# Changing a nanobody's interface with a bacterial peroxiredoxin

The target is a bacterial peroxiredoxin.

Target sequence: MNNKLGILVSSDRHIDHLIGITKAAYRAGKKVTIFLTNRAVLLTKNKKFTELEGLCHISLCSLCMESFKVDKPVPIVNEKDFGTQMRNVVIMKECDRYIVL

Starting nanobody, numbered sequentially along the chain: DVQLVESGGGLVQPGGSLRLSCAASGFTFSDYAMSWFRQAPGKEREFIGAINYNGSRIYYAVSEKGRFTISRDNSKNTLYLQMNSLRPEDTAVYYCAADWGFSPGGPPYFYDYWGQGTLVTVSS

The predicted pose of the binder on its target:
Amino acid sequence: MNNKLGILVSSDRHIDHLIGITKAAYRAGKKVTIFLTNRAVLLTKNKKFTELEGLCHISLCSLCMESFKVDKPVPIVNEKDFGTQMRNVVIMKECDRYIVL
Amino acid sequence: DVQLVESGGGLVQPGGSLRLSCAASGFTFSDYAMSWFRQAPGKEREFIGAINYNGSRIYYAVSEKGRFTISRDNSKNTLYLQMNSLRPEDTAVYYCAADWGFSPGGPPYFYDYWGQGTLVTVSS
Repeated sequence: MNNKLGILVSSDRHIDHLIGITKAAYRAGKKVTIFLTNRAVLLTKNKKFTELEGLCHISLCSLCMESFKVDKPVPIVNEKDFGTQMRNVVIMKECDRYIVL
Repeated sequence: DVQLVESGGGLVQPGGSLRLSCAASGFTFSDYAMSWFRQAPGKEREFIGAINYNGSRIYYAVSEKGRFTISRDNSKNTLYLQMNSLRPEDTAVYYCAADWGFSPGGPPYFYDYWGQGTLVTVSS
């Protein structure tokens, strides 16, 4: 079944695309998992970021948070999901489809 | 072994109250969002509501009409459903479910673990 969608986000320039894809996938019955790495951790400070709540599971790179000075707490991301690239690899291998933004 | 065990069901009169519990074991309960569902005879499983991993966000199905309250106690690995002002149409088997993510109201295949259910009968 094609029910799980992974999204890797590495830039801070695609918030509207991320939201749009996530909303469409949720409406289509897909379970969405997002990993934020590199500059994408800055998206947690974007005012639109909270539009993702309830639609997906979000993890992010903790080293990237330090590098880009993103302080805890962050909206809608659980503290258990501040992880490493190894965590991302495991999560994305469990998805049926995987896209990069 | 992962287990979710619902309890607290039973026979109750219309207008009455019940508190259901869902005891979790075999996984890190505080890492999971939790949901309540119910299924009346001959009907599809219906979403009641969900609570995120630390209890800071709670979602209710539009149709529940404010009579139900979801809570959790992570120190006891237990999810709760307080049901008030019960009506005969609330008669159903009530299930708890666990979801690594938090996508409330999603289809049943979103959920990693399911309980076996507890029967609630609302009748004179």

No experiment stands behind the structures or binding outcomes described here; all are computed predictions.

## The CDR3 contact with target Y26 and K31

The first candidate makes two changes to the binder, P107H and F110W. Under this pair, predicted binding is worse than for the parent sequence, meaning the best design so far, here the starting nanobody.

Binder F110 lies against target Y26, G29, K30 and K31, and its backbone hydrogen-bonds to K31, while binder P107 has no lasting contact. The candidate cannot be placed reliably on the target, so its new contacts are unknown. Tryptophan may be too large for the site, or losing proline may loosen the loop.

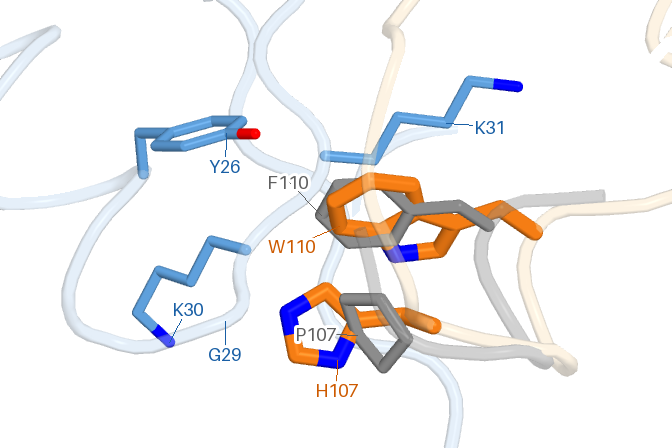
Binder changes F110W and P107H beside target Y26, G29, K30 and K31, with old side chains in gray, new ones in orange and target residues in blue. These views use one predicted model apiece and draw its polar contacts as dashes; some don't hold up in repeat predictions, and the text doesn't count them.

## CDR2, CDR1 and the target's charged residues

The Y59N variant shows poorer predicted binding than the parent sequence. Binder Y59, in CDR2, only grazes target E53, and the variant has no dependable binding position. So light a contact explains little, though the shorter asparagine may fall short of E53 or give the loop less support.

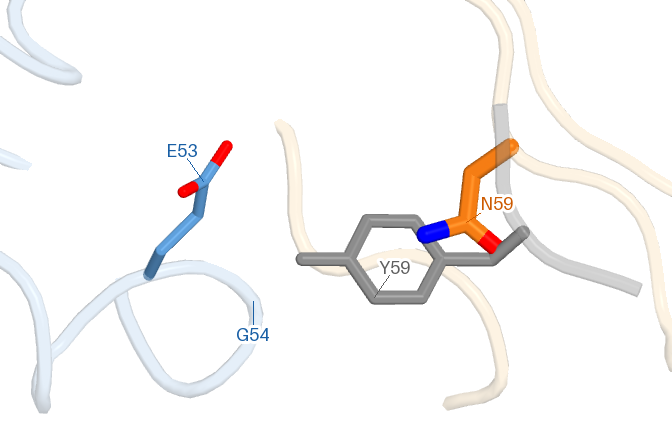
Binder change Y59N beside target E53 and G54.

The D31N and D112I form of the binder is predicted to grip the target far less tightly. In the parent sequence, binder D31 in CDR1 rests against target K80, and binder D112 in CDR3 just reaches target K31. The candidate's placement is uncertain. Each change removes a negative charge near a lysine, so weaker electrostatic attraction is a plausible cause, but neither can be blamed alone.

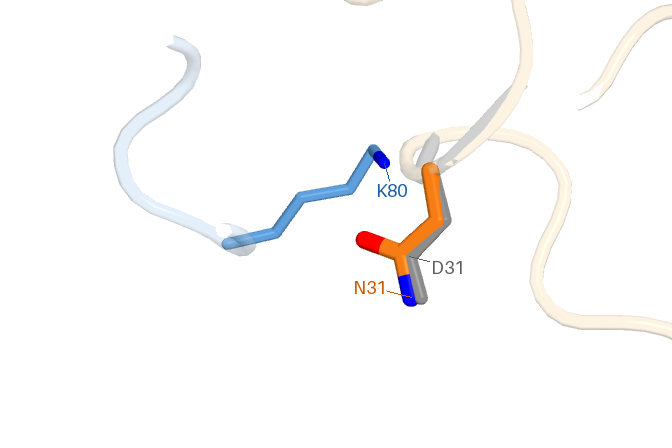
Binder change D31N near target K80, with the variant laid onto the parent sequence's pose.

## CDR3 along the target surface

A quick look at W100T with Y109S suggests a large loss of predicted binding. Binder W100 lies against target H57 and R87. Binder Y109 leans on target N3 and hydrogen-bonds to the backbone of target G29. No reliable complex emerges for the candidate. Threonine and serine offer much less surface than these rings, and serine's hydroxyl probably cannot reach as far as tyrosine's.

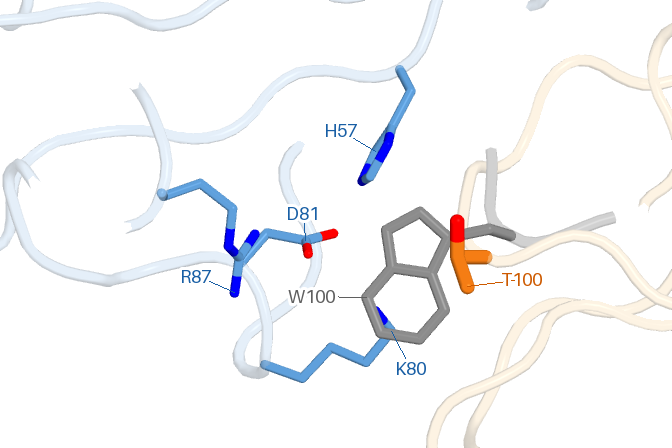
Binder change W100T among target H57, K80, D81 and R87.

Computed binding strength for the G101S and Y109A variant is far lower than for the parent sequence. Binder G101 only brushes target H57, and a serine there could restrict the loop's backbone. Alanine at 109 has neither the ring nor the hydroxyl that tyrosine offers to target N3 and G29. The new contacts are unresolved, and either change could contribute.

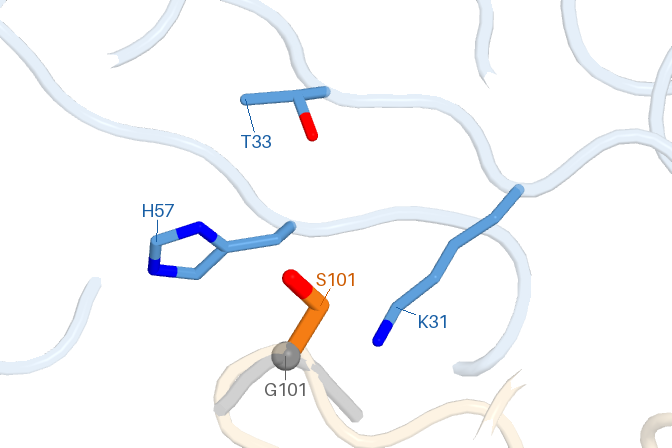
Binder change G101S near target K31, T33 and H57, with the variant laid onto the parent sequence's pose.

With I58T and Y109P in place, the binder is predicted to underperform the parent sequence by a wide margin. Binder I58, in CDR2, makes no consistent contact, which points suspicion toward position 109 without proving it. Proline cannot copy tyrosine's interactions with target N3 and G29, and it also constrains the backbone. Where this candidate would sit is unclear.

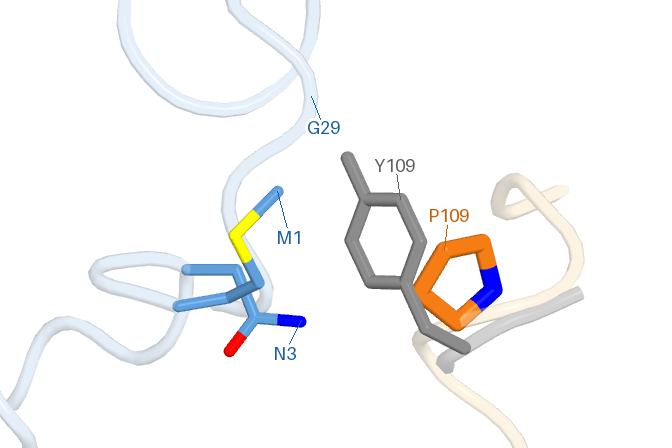
Binder change Y109P beside target M1, N3 and G29.

Under P104H and P107N, modelled binding is far worse. Binder P104 nestles against target G54, and its backbone hydrogen-bonds to target Y26; binder P107 has no regular partner. The candidate finds no convincing placement. Because prolines limit backbone motion, replacing both may cost CDR3 the shape that suits this surface.

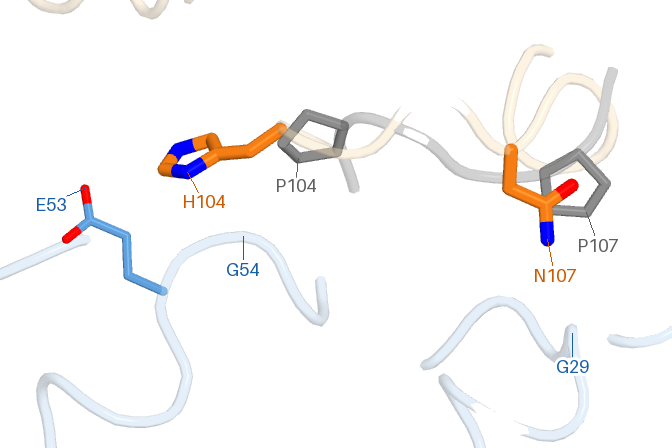
Binder changes P104H and P107N with target G29, E53 and G54.

The F102Y and Y109P variant shows much poorer predicted binding. Binder F102 only skims target G54 and C56, and tyrosine adds just a hydroxyl to it. Proline again removes the side chain that meets target N3 and G29, making it the likelier cause, although there is no trustworthy model of the new contacts.

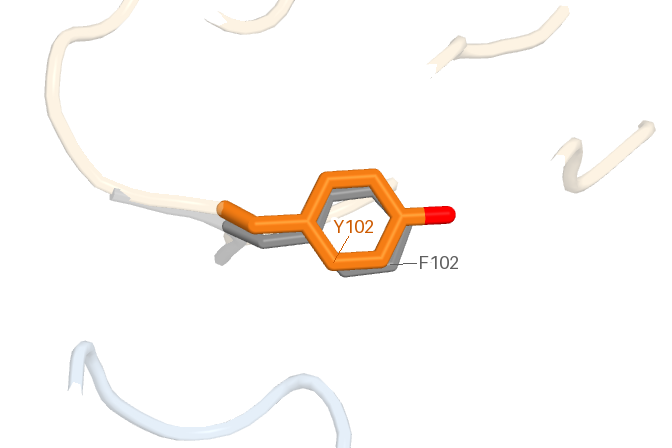
Binder change F102Y, with no target residue close enough to be drawn.

The G106K form of the binder is expected to grip the target far less tightly. Binder G106 makes only glancing contact with target Y26, yet this change alone leaves the binder without a well-defined position. Glycine fits tight spaces and allows unusual backbone angles, so a long, charged lysine may crowd the target or distort the turn. A residue can matter even when it touches very little.

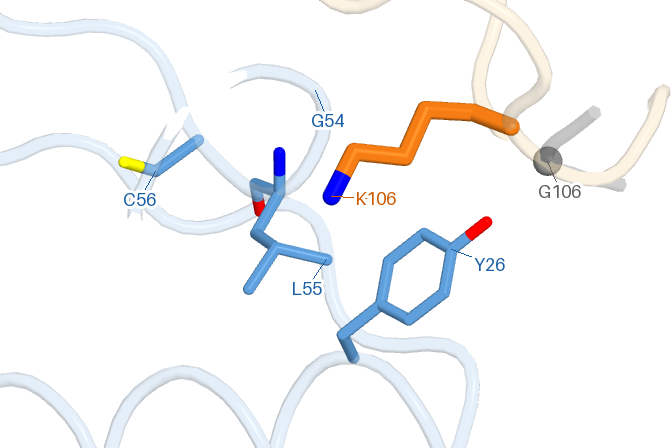
Binder change G106K near target Y26, G54, L55 and C56.

On a quick check, F102Y with Y109N seems to hurt predicted binding. The candidate's contacts cannot be established, but asparagine is probably too short to replace Y109 against target N3 and G29. The loss is smaller than when F102Y accompanies Y109P, suggesting that position 109 tolerates asparagine better than proline. The starting nanobody remains the parent sequence.

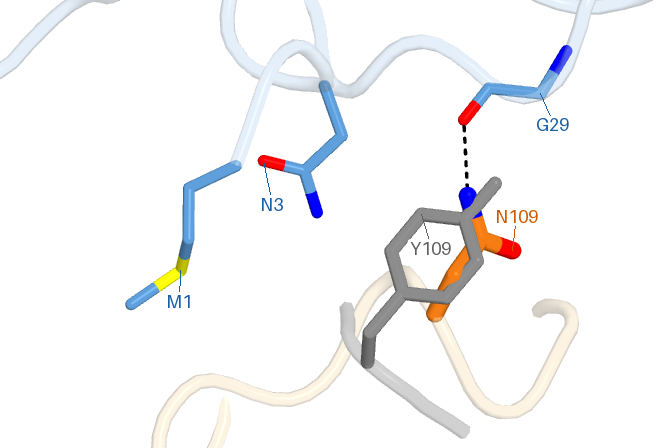
Binder change Y109N beside target M1, N3 and G29.

## CDR3 near target K80 and K31

Predicted binding strength for the W100E and G105Y variant is higher than for the parent sequence. Binder W100 lies against target H57 and R87; E100 keeps the H57 contact, gives up R87 and forms a salt bridge with target K80. That attraction may outweigh repulsion from nearby target D81. Binder position 105 only grazes target Y26 as either glycine or tyrosine.

The salt bridge is the more visible explanation, but the changes are not tested separately. Both are carried into the new parent sequence.

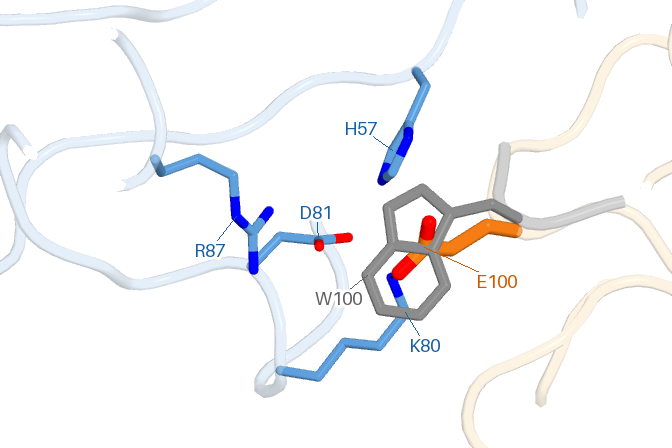
Binder change W100E among target H57, K80, D81 and R87.

With G106M and D112W in place, the binder falls far behind this parent sequence in predicted binding. Binder G106 and D112 lightly touch target Y26 and K31, respectively, and their replacements cannot be located with confidence. Methionine, like the earlier lysine, adds bulk at a glycine that may need to stay small. Tryptophan also puts a large, neutral ring where an acid faces a lysine.

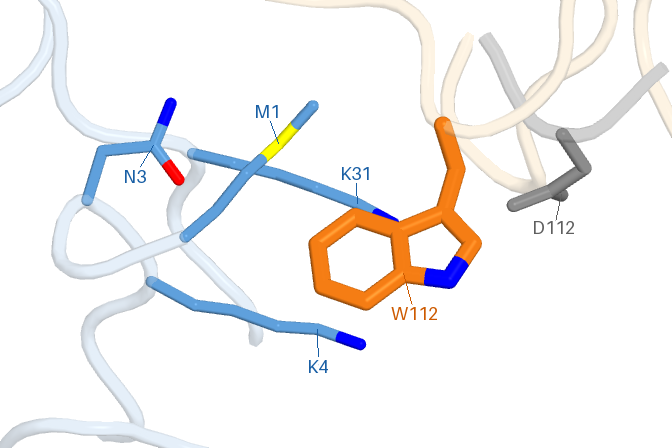
Binder change D112W near target M1, N3, K4 and K31.

## The target's I76 to K80 loop and its strands

Under Y53W, predicted binding to the target is better. Binder Y53, in CDR2, rests on target N78, while W53 keeps that contact and extends to target I76. The larger indole ring plausibly helps by covering part of this hydrophobic side chain. This single change joins the parent sequence.

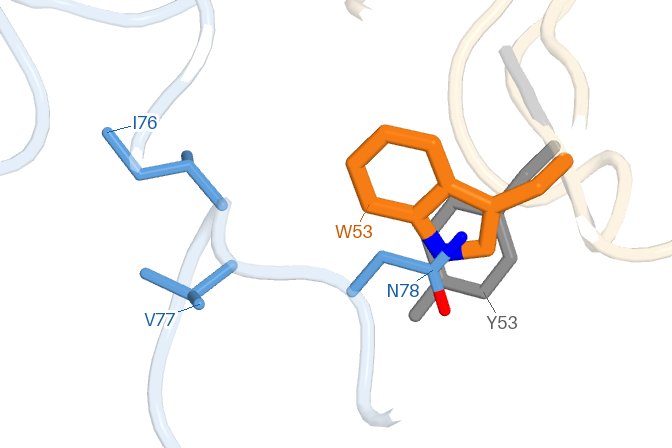
Binder change Y53W beside target I76, V77 and N78.

The D31E and S103Y variant shows much better predicted binding. Binder S103 only skirts target Y26, G54, L55 and C56. Y103 instead settles against target K31, L55, C56 and H57, and hydrogen-bonds to the backbone of target V32. Tyrosine suits such a site because its ring supplies packing surface while its hydroxyl can meet an exposed backbone group.

Binder E31 retains D31's charge, its contact with target K80 and its backbone hydrogen bond to target N78. Elsewhere, binder D112 gains a salt bridge with target K31, and binder E100 loses contact with target H57. The contacts point toward Y103, though no candidate isolates it. Both changes are carried forward.

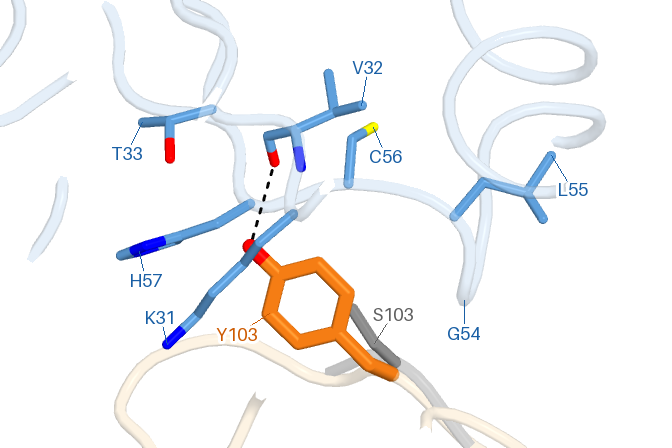
Binder change S103Y among target K31, V32, T33, G54, L55, C56 and H57.

## CDR3 around target K31 and G54

The D99Q and F102P form of the binder is predicted to hold the target far less tightly than the parent sequence does. Binder D99 forms a salt bridge with target K31, which neutral glutamine cannot reproduce. Binder F102 has only faint contact with target G54, L55 and C56, but proline there might distort the backbone next to Y103. Without a reliable placement, both explanations stay open.

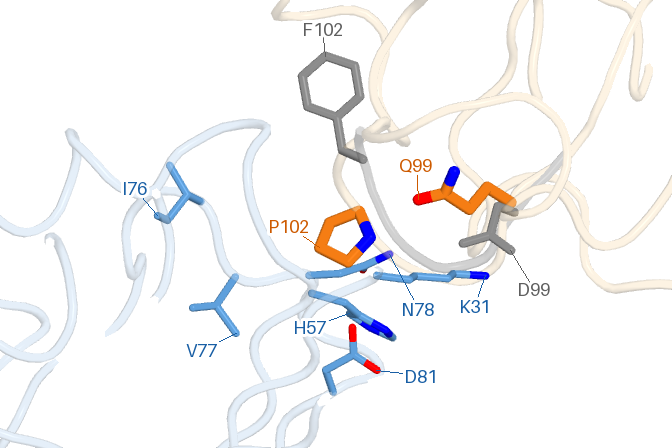
Binder changes F102P and D99Q with target K31, H57, I76, V77, N78 and D81, the variant laid onto the parent sequence's pose.

A quick pass on P104L with F110D indicates a large drop in predicted binding. Binder D110 keeps the backbone hydrogen bond to target K31 but loses the ring's packing against target Y26, G29, K30 and K31. Binder L104 preserves proline's contacts and adds a backbone-to-backbone hydrogen bond with target G54.

The binder also shifts. Its Y105 gains a backbone hydrogen bond to target Y26, but its R57 no longer lies against target E53, its Y59 loses a hydrogen bond to E53, and its Y103 leaves target H57. Losing the F110 ring is the likelier cause, although leucine may contribute. Neither change is kept.

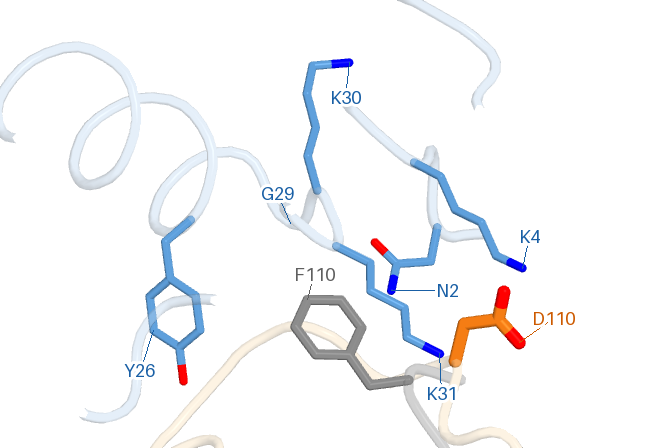
Binder change F110D among target N2, K4, Y26, G29, K30 and K31.

## The interface as a whole

The best design carries D31E, Y53W, W100E, S103Y and G105Y. It is predicted to bind far better than the starting nanobody, and its interface is modelled with confidence.

Final sequence: DVQLVESGGGLVQPGGSLRLSCAASGFTFSEYAMSWFRQAPGKEREFIGAINWNGSRIYYAVSEKGRFTISRDNSKNTLYLQMNSLRPEDTAVYYCAADEGFYPYGPPYFYDYWGQGTLVTVSS

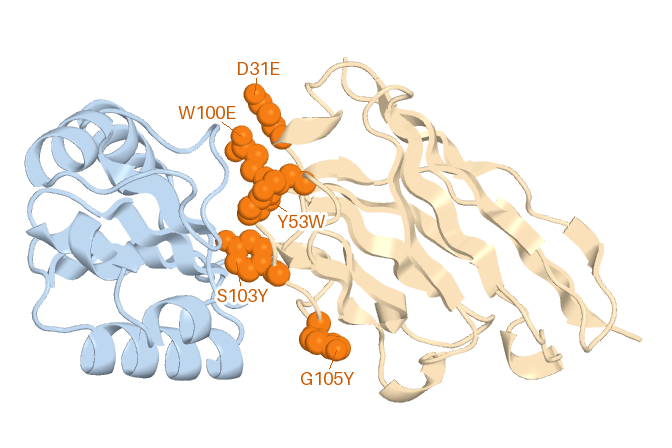
The whole final complex, with the target in pale blue, the binder in pale orange and side chains that differ from the start as orange spheres.

The predictions favor a binder whose aromatic side chains are matched to particular sites. In CDR3, these are Y103 against target K31 and L55 to H57, Y109 at target N3 and G29, and F110 across target Y26 and G29 to K31. Both tyrosines also hydrogen-bond to the target's backbone. In CDR2, tryptophan at 53 reaches target I76 and is the only gain traced to a single change.

Around these rings, the predictions favor complementary charge: binder E31 and E100 by target K80, binder D99 and D112 at target K31, and binder R57 at target E53, where binder Y59 adds a hydrogen bond. They also favor keeping binder P104 and G106, whose backbones bond to target Y26.

The clearest changes to avoid in the binder are lysine at 106 and asparagine at 59, each unfavorable alone. With less certainty, because the evidence comes from paired changes, the predictions also argue against replacing Y109, enlarging or charging F110, neutralizing the acids that face target lysines, and adding or removing prolines in CDR3.